# A minibinder for nucleoid-associated protein GIG_00155

On the Mycoplasmatota nucleoid-associated protein GIG_00155, the binder covers a surface of helices and loops where aspartates and glutamates lie beside a patch of methionine and leucines. The binder has 73 residues and meets this surface with its first and third helices. All structures and binding effects here are computed predictions, not laboratory measurements.

Target sequence, possibly one domain of the protein: MNPEMLKRLRKMQSELEKKQKEFNEKEFIVEKQGVKIVAFGNKKIKSISIDEMLIDPEDKELIEDLIVVAWNELIDEIEEAEEELAPAMPNGLPF

Starting binder: SQEERRARKLHAALAELRRLGASEEQYERAQSLTASYERLVASGRASSREIRQRYAEAIVTMVEVIRALRAAQ

Predicted complex (target, then binder):
């Protein structure tokens, strides 16, 4: 590997690391059926809010199921966005 | 039963929409959601989770319209 190719590889790696760090701090939001979840790109949950009309002591399973559905949807969105972050490097390494 | 209780809440919301003067489109949408829920329950083939999700779609949609209509009055 010549010196110029190695320099380009290191610069590319640095840029990807920066993009990954920025992605880990990015906020993603799902809001549906009265449940809102905010999470970071690293999949850490920031907040959950629930519409008051869903709060029913005799129907706890409603809230539980809606949170599960919303979370799984948000995770799918985060993973899709992360794939778009680094499509340029699948087999472009110079060695 | 839980389904019976949910159906009563949906029909109460429909009555409230009519009382508040919801538009034809708003009311028809609410009726469609209620019917969809009742058909799913009546099928006897839906899981409890599917039934709860269909109910949430219906009740949250109707309550959002009710709140907007009340705020406008």
């Amino acid at each position: 590997m010549n010196p110029e190719m190695l320099k380009r590889l290191r610069k590319m790696q640095s840029e990807l690391e920066k993009k990954q760090k920025e992605f880990n701090e990015k906020e993603f939001i799902v809001e549906k059926q009265g449940v809102k979840i905010v999470a970071f790109g690293n999949k850490k949950i920031k907040s959950i809010s629930i519409d008051e009309m869903l709060i029913d002591p005799e129907d706890k399973e409603l809230i539980e199921d809606l949170i599960v559905v919303a979370w799984n949807e948000l995770i799918d969105e985060i993973e899709e966005a992360e794939e778009e972050l680094a499509p340029a490097m699948p087999n472009g390494l110079p060695f | 039963s839980q389904e019976e209780r949910r159906a009563r809440k949906l029909h109460a919301a429909l009555a409230e929409l009519r009382r508040l003067g919801a538009s034809e489109e708003q009311y028809e949408r609410a009726q469609s959601l209620t019917a969809s829920y009742e058909r799913l329950v009546a099928s006897g083939r839906a899981s409890s989770r599917e039934i709860r999700q269909r109910y949430a779609e219906a009740i949250v949609t109707m309550v959002e319209v009710i709140r907007a209509l009340r705020a406008a009055q």

Each candidate makes one mutation in the best design so far and is compared with that design. Target residues are always marked as such, and all others belong to the binder.

## Helices 1 and 3 along the acidic surface

Problem: R49, in helix 3, forms a salt bridge with target D65. What does R49K do?

Solution: It is predicted to be harmless, but is not kept. K49 makes no lasting contact with the target, which suggests that this particular bridge is dispensable, at least while the positive charge remains.

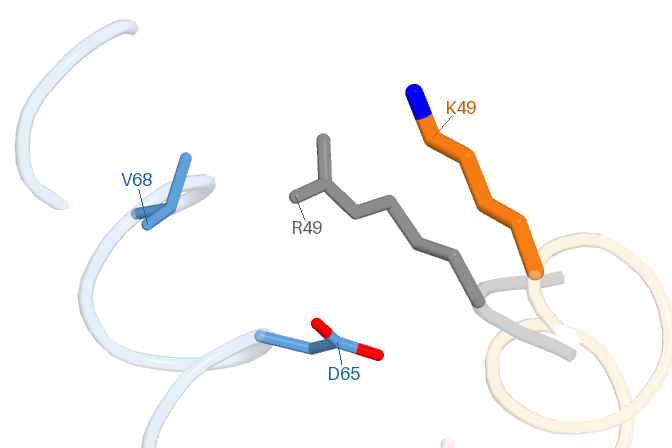
R49K beside target D65 and V68, with the old side chain gray, the new one orange and target residues blue. Only one of the repeated predictions is pictured each time, with dashes for its possible hydrogen bonds; the text follows the consensus of the predictions, so the two can differ.

Problem: In helix 1, R5 forms salt bridges with target D56 and E58 and rests against the latter. How does R5L fare?

Solution: The candidate ranks about the same, so R5 stays. Leucine loses the bridges but still touches target E58. Elsewhere, R52 settles against target D65 and I59 against target M53, and this added packing may offset the loss.

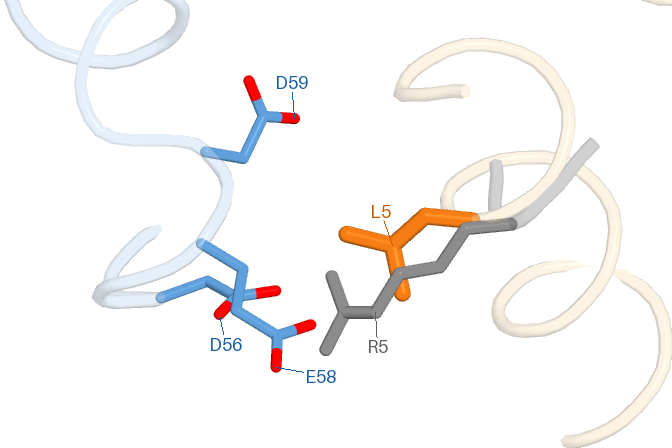
R5L with target D56, E58 and D59.

Problem: Neighboring R6 pairs with D59 in a target loop. What follows from R6E?

Solution: The candidate ranks worse and is dropped. Its placement on the target is uncertain, so its contacts cannot be read reliably. Repulsion between the new glutamate and the acidic loop is a plausible cause.

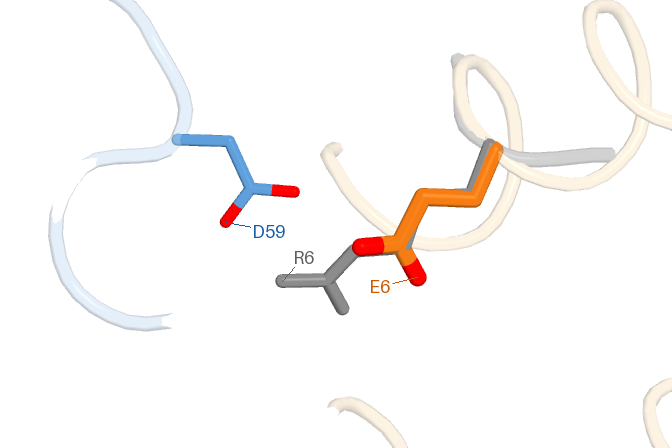
R6E, overlaid on the earlier design's pose, near target D59.

Problem: E64, in helix 3, has no stable partner on the target. Does E64K matter?

Solution: Predicted affinity rises, and this becomes the best design so far. K64 also lacks a stable partner, although R52 now lies against target D65 and V60 against target M53. Replacing an acid with a base probably improves long-range attraction to the negative surface.

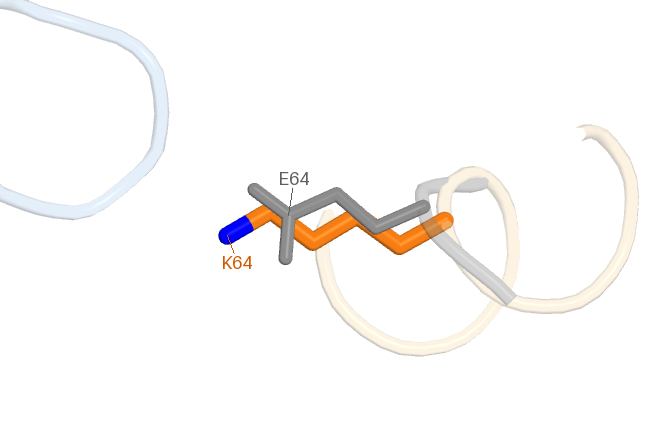
E64K, with no target residue near enough to draw.

Problem: Q2, at the start of helix 1, hydrogen-bonds to the backbone of target E58 and leans on target D59. How does Q2E compare?

Solution: It scores below the best design so far and is discarded. The hydrogen bond disappears, and E2 puts a negative charge near target D59. Since the two side chains are similar in shape, repulsion is the likely cost.

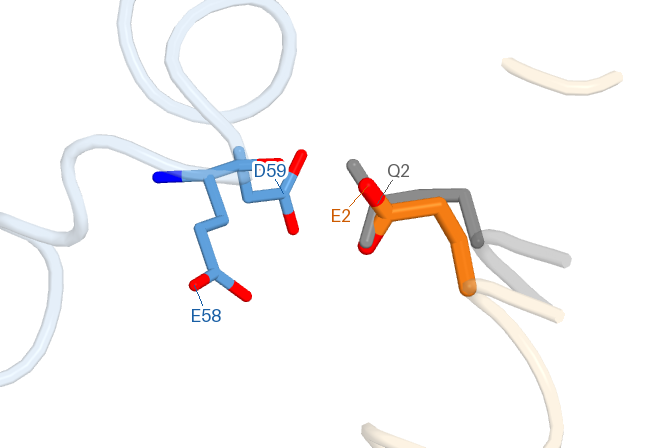
Q2E beside target E58 and D59.

## The target's acidic helix and adjoining loop

Problem: R52, in helix 3, lies across target E61, L62 and D65, forming a salt bridge with the last. What is the effect of R52K?

Solution: It brings a predicted gain and is carried forward with E64K. Lysine keeps the same contacts, while Q53 picks up target Q33 and V60 shifts from target Q33 to target G34. The smaller side chain may let the helix seat better, though its own contacts do not explain the gain.

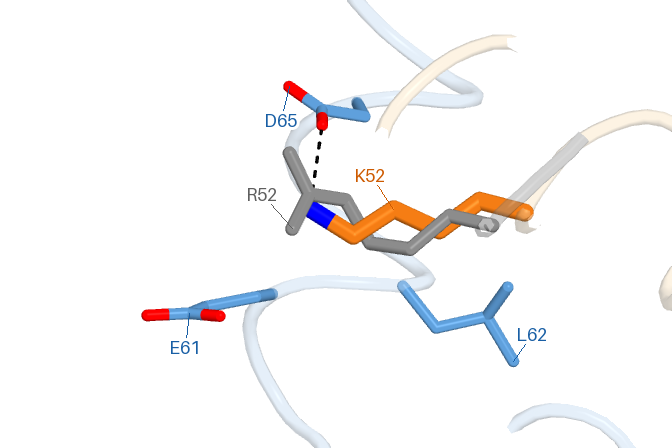
R52K against target E61, L62 and D65.

Problem: K9, in helix 1, makes a salt bridge with D56 in the target loop. Where does K9H rank?

Solution: It ranks far worse, and K9 stays. Histidine only grazes target D56. Being shorter and mostly uncharged at neutral pH, it probably cannot replace lysine in the ion pair.

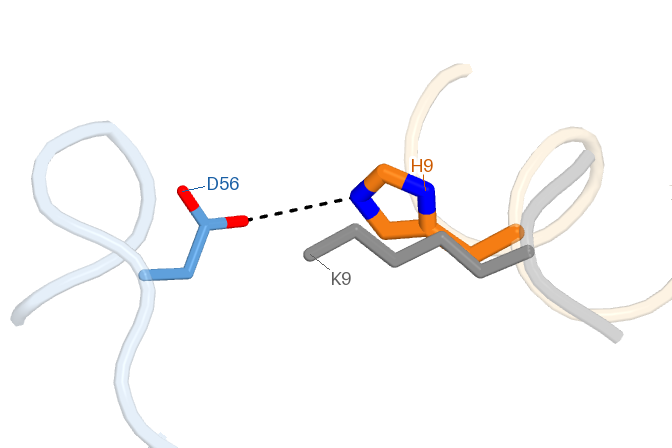
K9H near target D56.

Problem: Q2 still bonds to the backbone of target E58 and touches target D59. What happens with Q2M?

Solution: Predicted affinity hardly moves, and the mutation is not adopted. Methionine rests on target D59 without the hydrogen bond, suggesting that the bond contributes little.

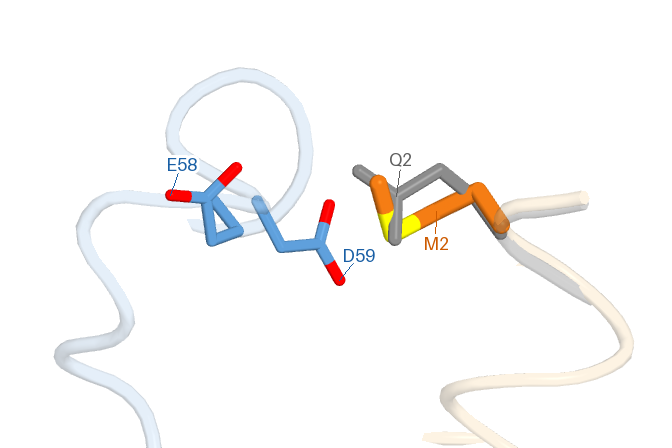
Q2M with target E58 and D59.

Problem: K52 spans target E61, L62 and D65 and pairs with the aspartate. How does K52N score?

Solution: It is predicted to be harmful, so K52 remains. Asparagine touches target L62 and hydrogen-bonds to target D65, but no longer reaches target E61. Contacts of Q2, Q53 and V60 also rearrange. Losing the length and charge that lysine and arginine share likely explains the drop.

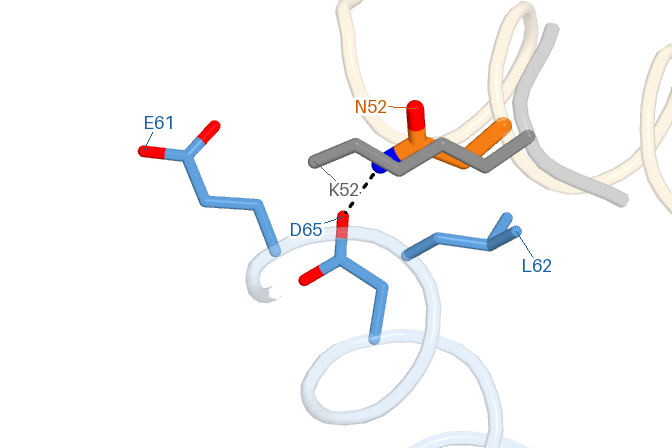
K52N facing target E61, L62 and D65.

Problem: R49 now touches target V69 as well as bridging to target D65. What does R49F bring?

Solution: The result is a large predicted loss, and R49 is retained. The ring lies against target D65 and V69 but cannot form a salt bridge. Lysine is tolerated without that bridge in the starting design, so the cause may be the lost charge or a bulky nonpolar group pressed against an acid.

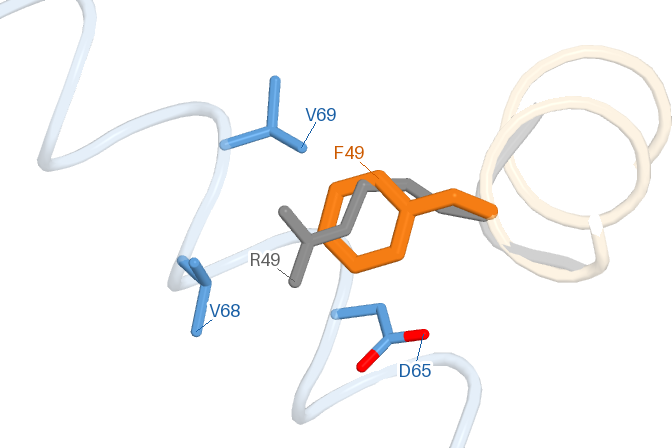
R49F beside target D65, V68 and V69.

## Helix 3 over the nonpolar patch

Problem: V63, in helix 3, sits against target M53. What comes of V63G?

Solution: This candidate scores above the best design so far, and V63G joins E64K and R52K. Glycine scarcely reaches target M53, but V60 gains contact with target D51, and R67 meets target E52 in a new salt bridge. Glycine usually destabilizes helices, yet here removing the side chain may allow a closer approach.

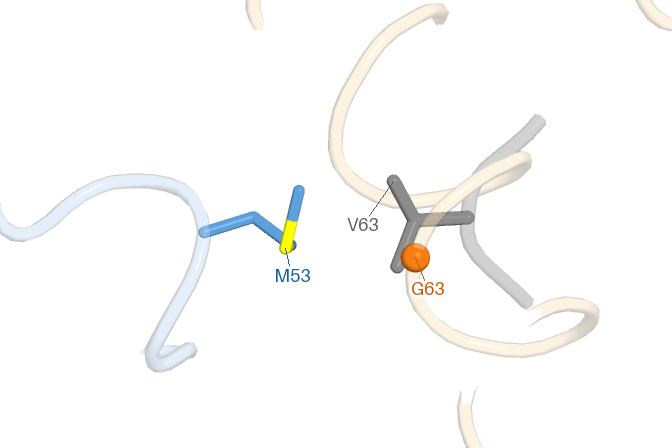
V63G next to target M53.

Problem: A56, in the same helix, nestles against target Q33 and L66. How does A56Q fare?

Solution: Predicted affinity falls sharply, so A56 stays. Glutamine hydrogen-bonds to the backbone of target K32 and Q33 and touches target Q33, L54 and L66, while V60 regains target Q33. However, K52 loses its bridge to target D65, and Q53 and R67 lose packing against target Q33 and E52, respectively. The larger residue probably wedges the helix out of position, costing more than its new contacts repay.

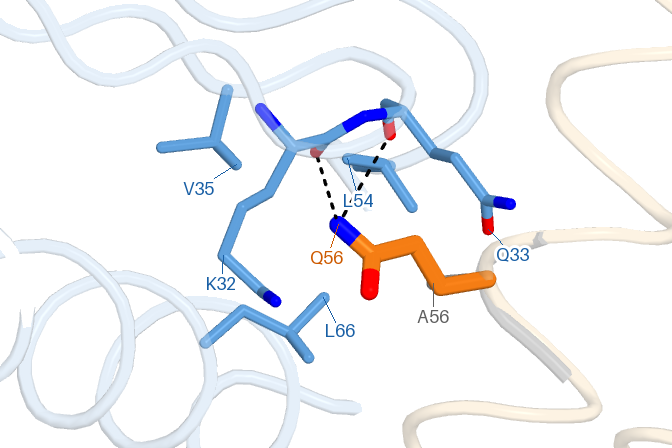
A56Q among target K32, Q33, V35, L54 and L66.

## The tip of helix 1 and the middle of helix 3

Problem: Q2 reaches target D59 and the backbone of target E58. What does Q2A change?

Solution: The mutation is predicted to be harmless and is not carried forward. Alanine holds no persistent contact with the target, which implies that the contacts at this position are optional.

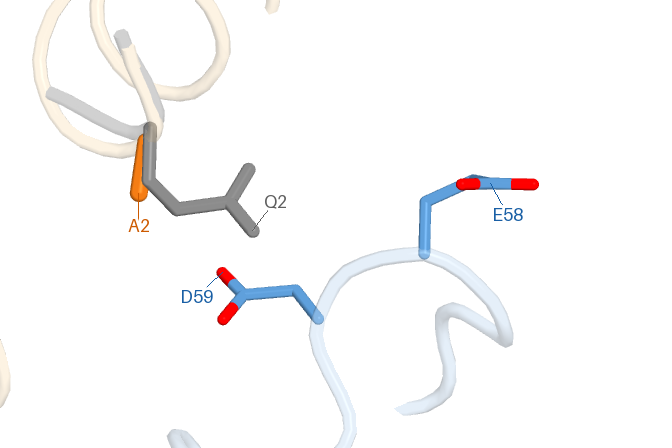
Q2A near target E58 and D59.

Problem: I59, in helix 3, rests on target M53. How does I59M compare?

Solution: The two designs score about level, and I59 stays. Methionine touches the same partner, so either nonpolar side chain seems adequate.

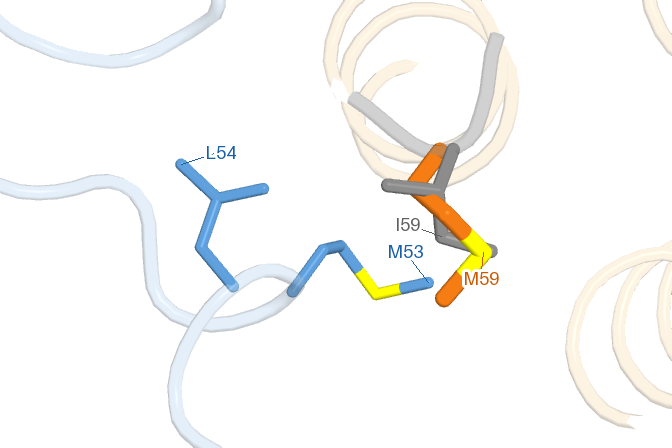
I59M with target M53 and L54.

Problem: R5 now bridges to target D56 and lies along target E58. What is the outcome of R5K?

Solution: There is no clear predicted gain or loss, so R5 remains. Lysine pairs with target E58 instead. Together with the leucine result, this suggests a position that depends on no particular salt bridge.

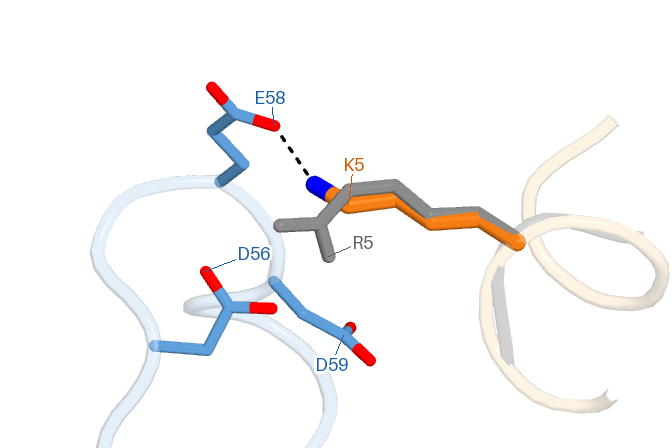
R5K beside target D56, E58 and D59.

Problem: Q2F puts an aromatic ring where glutamine contacts target D59 and the backbone of target E58. Where does it rank?

Solution: It ranks about the same and is not kept. Phenylalanine leans on target D59, as methionine does. The position appears indifferent to size, since only negatively charged glutamate gives a predicted loss among the replacements tried.

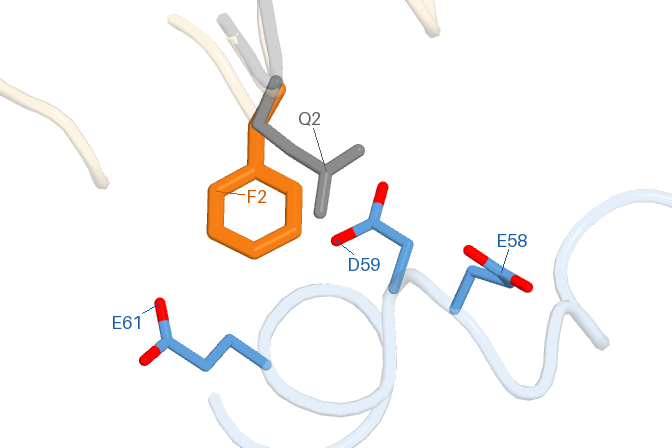
Q2F with target E58, D59 and E61.

## The whole interface

The best design overall carries R52K, V63G and E64K. It ranks far better than the start, and its interface is predicted with confidence.

Final binder: SQEERRARKLHAALAELRRLGASEEQYERAQSLTASYERLVASGRASSREIKQRYAEAIVTMGKVIRALRAAQ

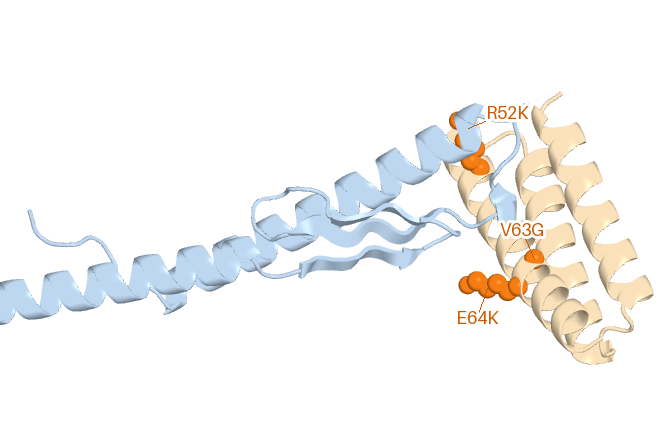
The final complex, with the target pale blue, the binder pale orange and the changes R52K, V63G and E64K as orange spheres.

The predictions favor long, positive side chains facing the target's acids. In helix 1, R6 pairs with target D59 and E61, and K9 with target D56. In helix 3, R49 and K52 pair with target D65, and R67, which is never varied, with target D51 and E52. Lysine ranks above arginine at position 52, and above glutamate at position 64 even without a steady contact.

Over the nonpolar patch, Y55, A56, I59 and V60 supply the modelled packing against target L62, L66, M53 and L54, respectively. Small residues are favored at positions 56 and 63, while position 59 accepts isoleucine or methionine. Position 2 tolerates varied uncharged residues, and position 5 takes arginine, lysine or leucine.

The predictions argue against acids at positions 2 and 6, histidine at 9, phenylalanine at 49, asparagine at 52 and the added bulk of glutamine at 56.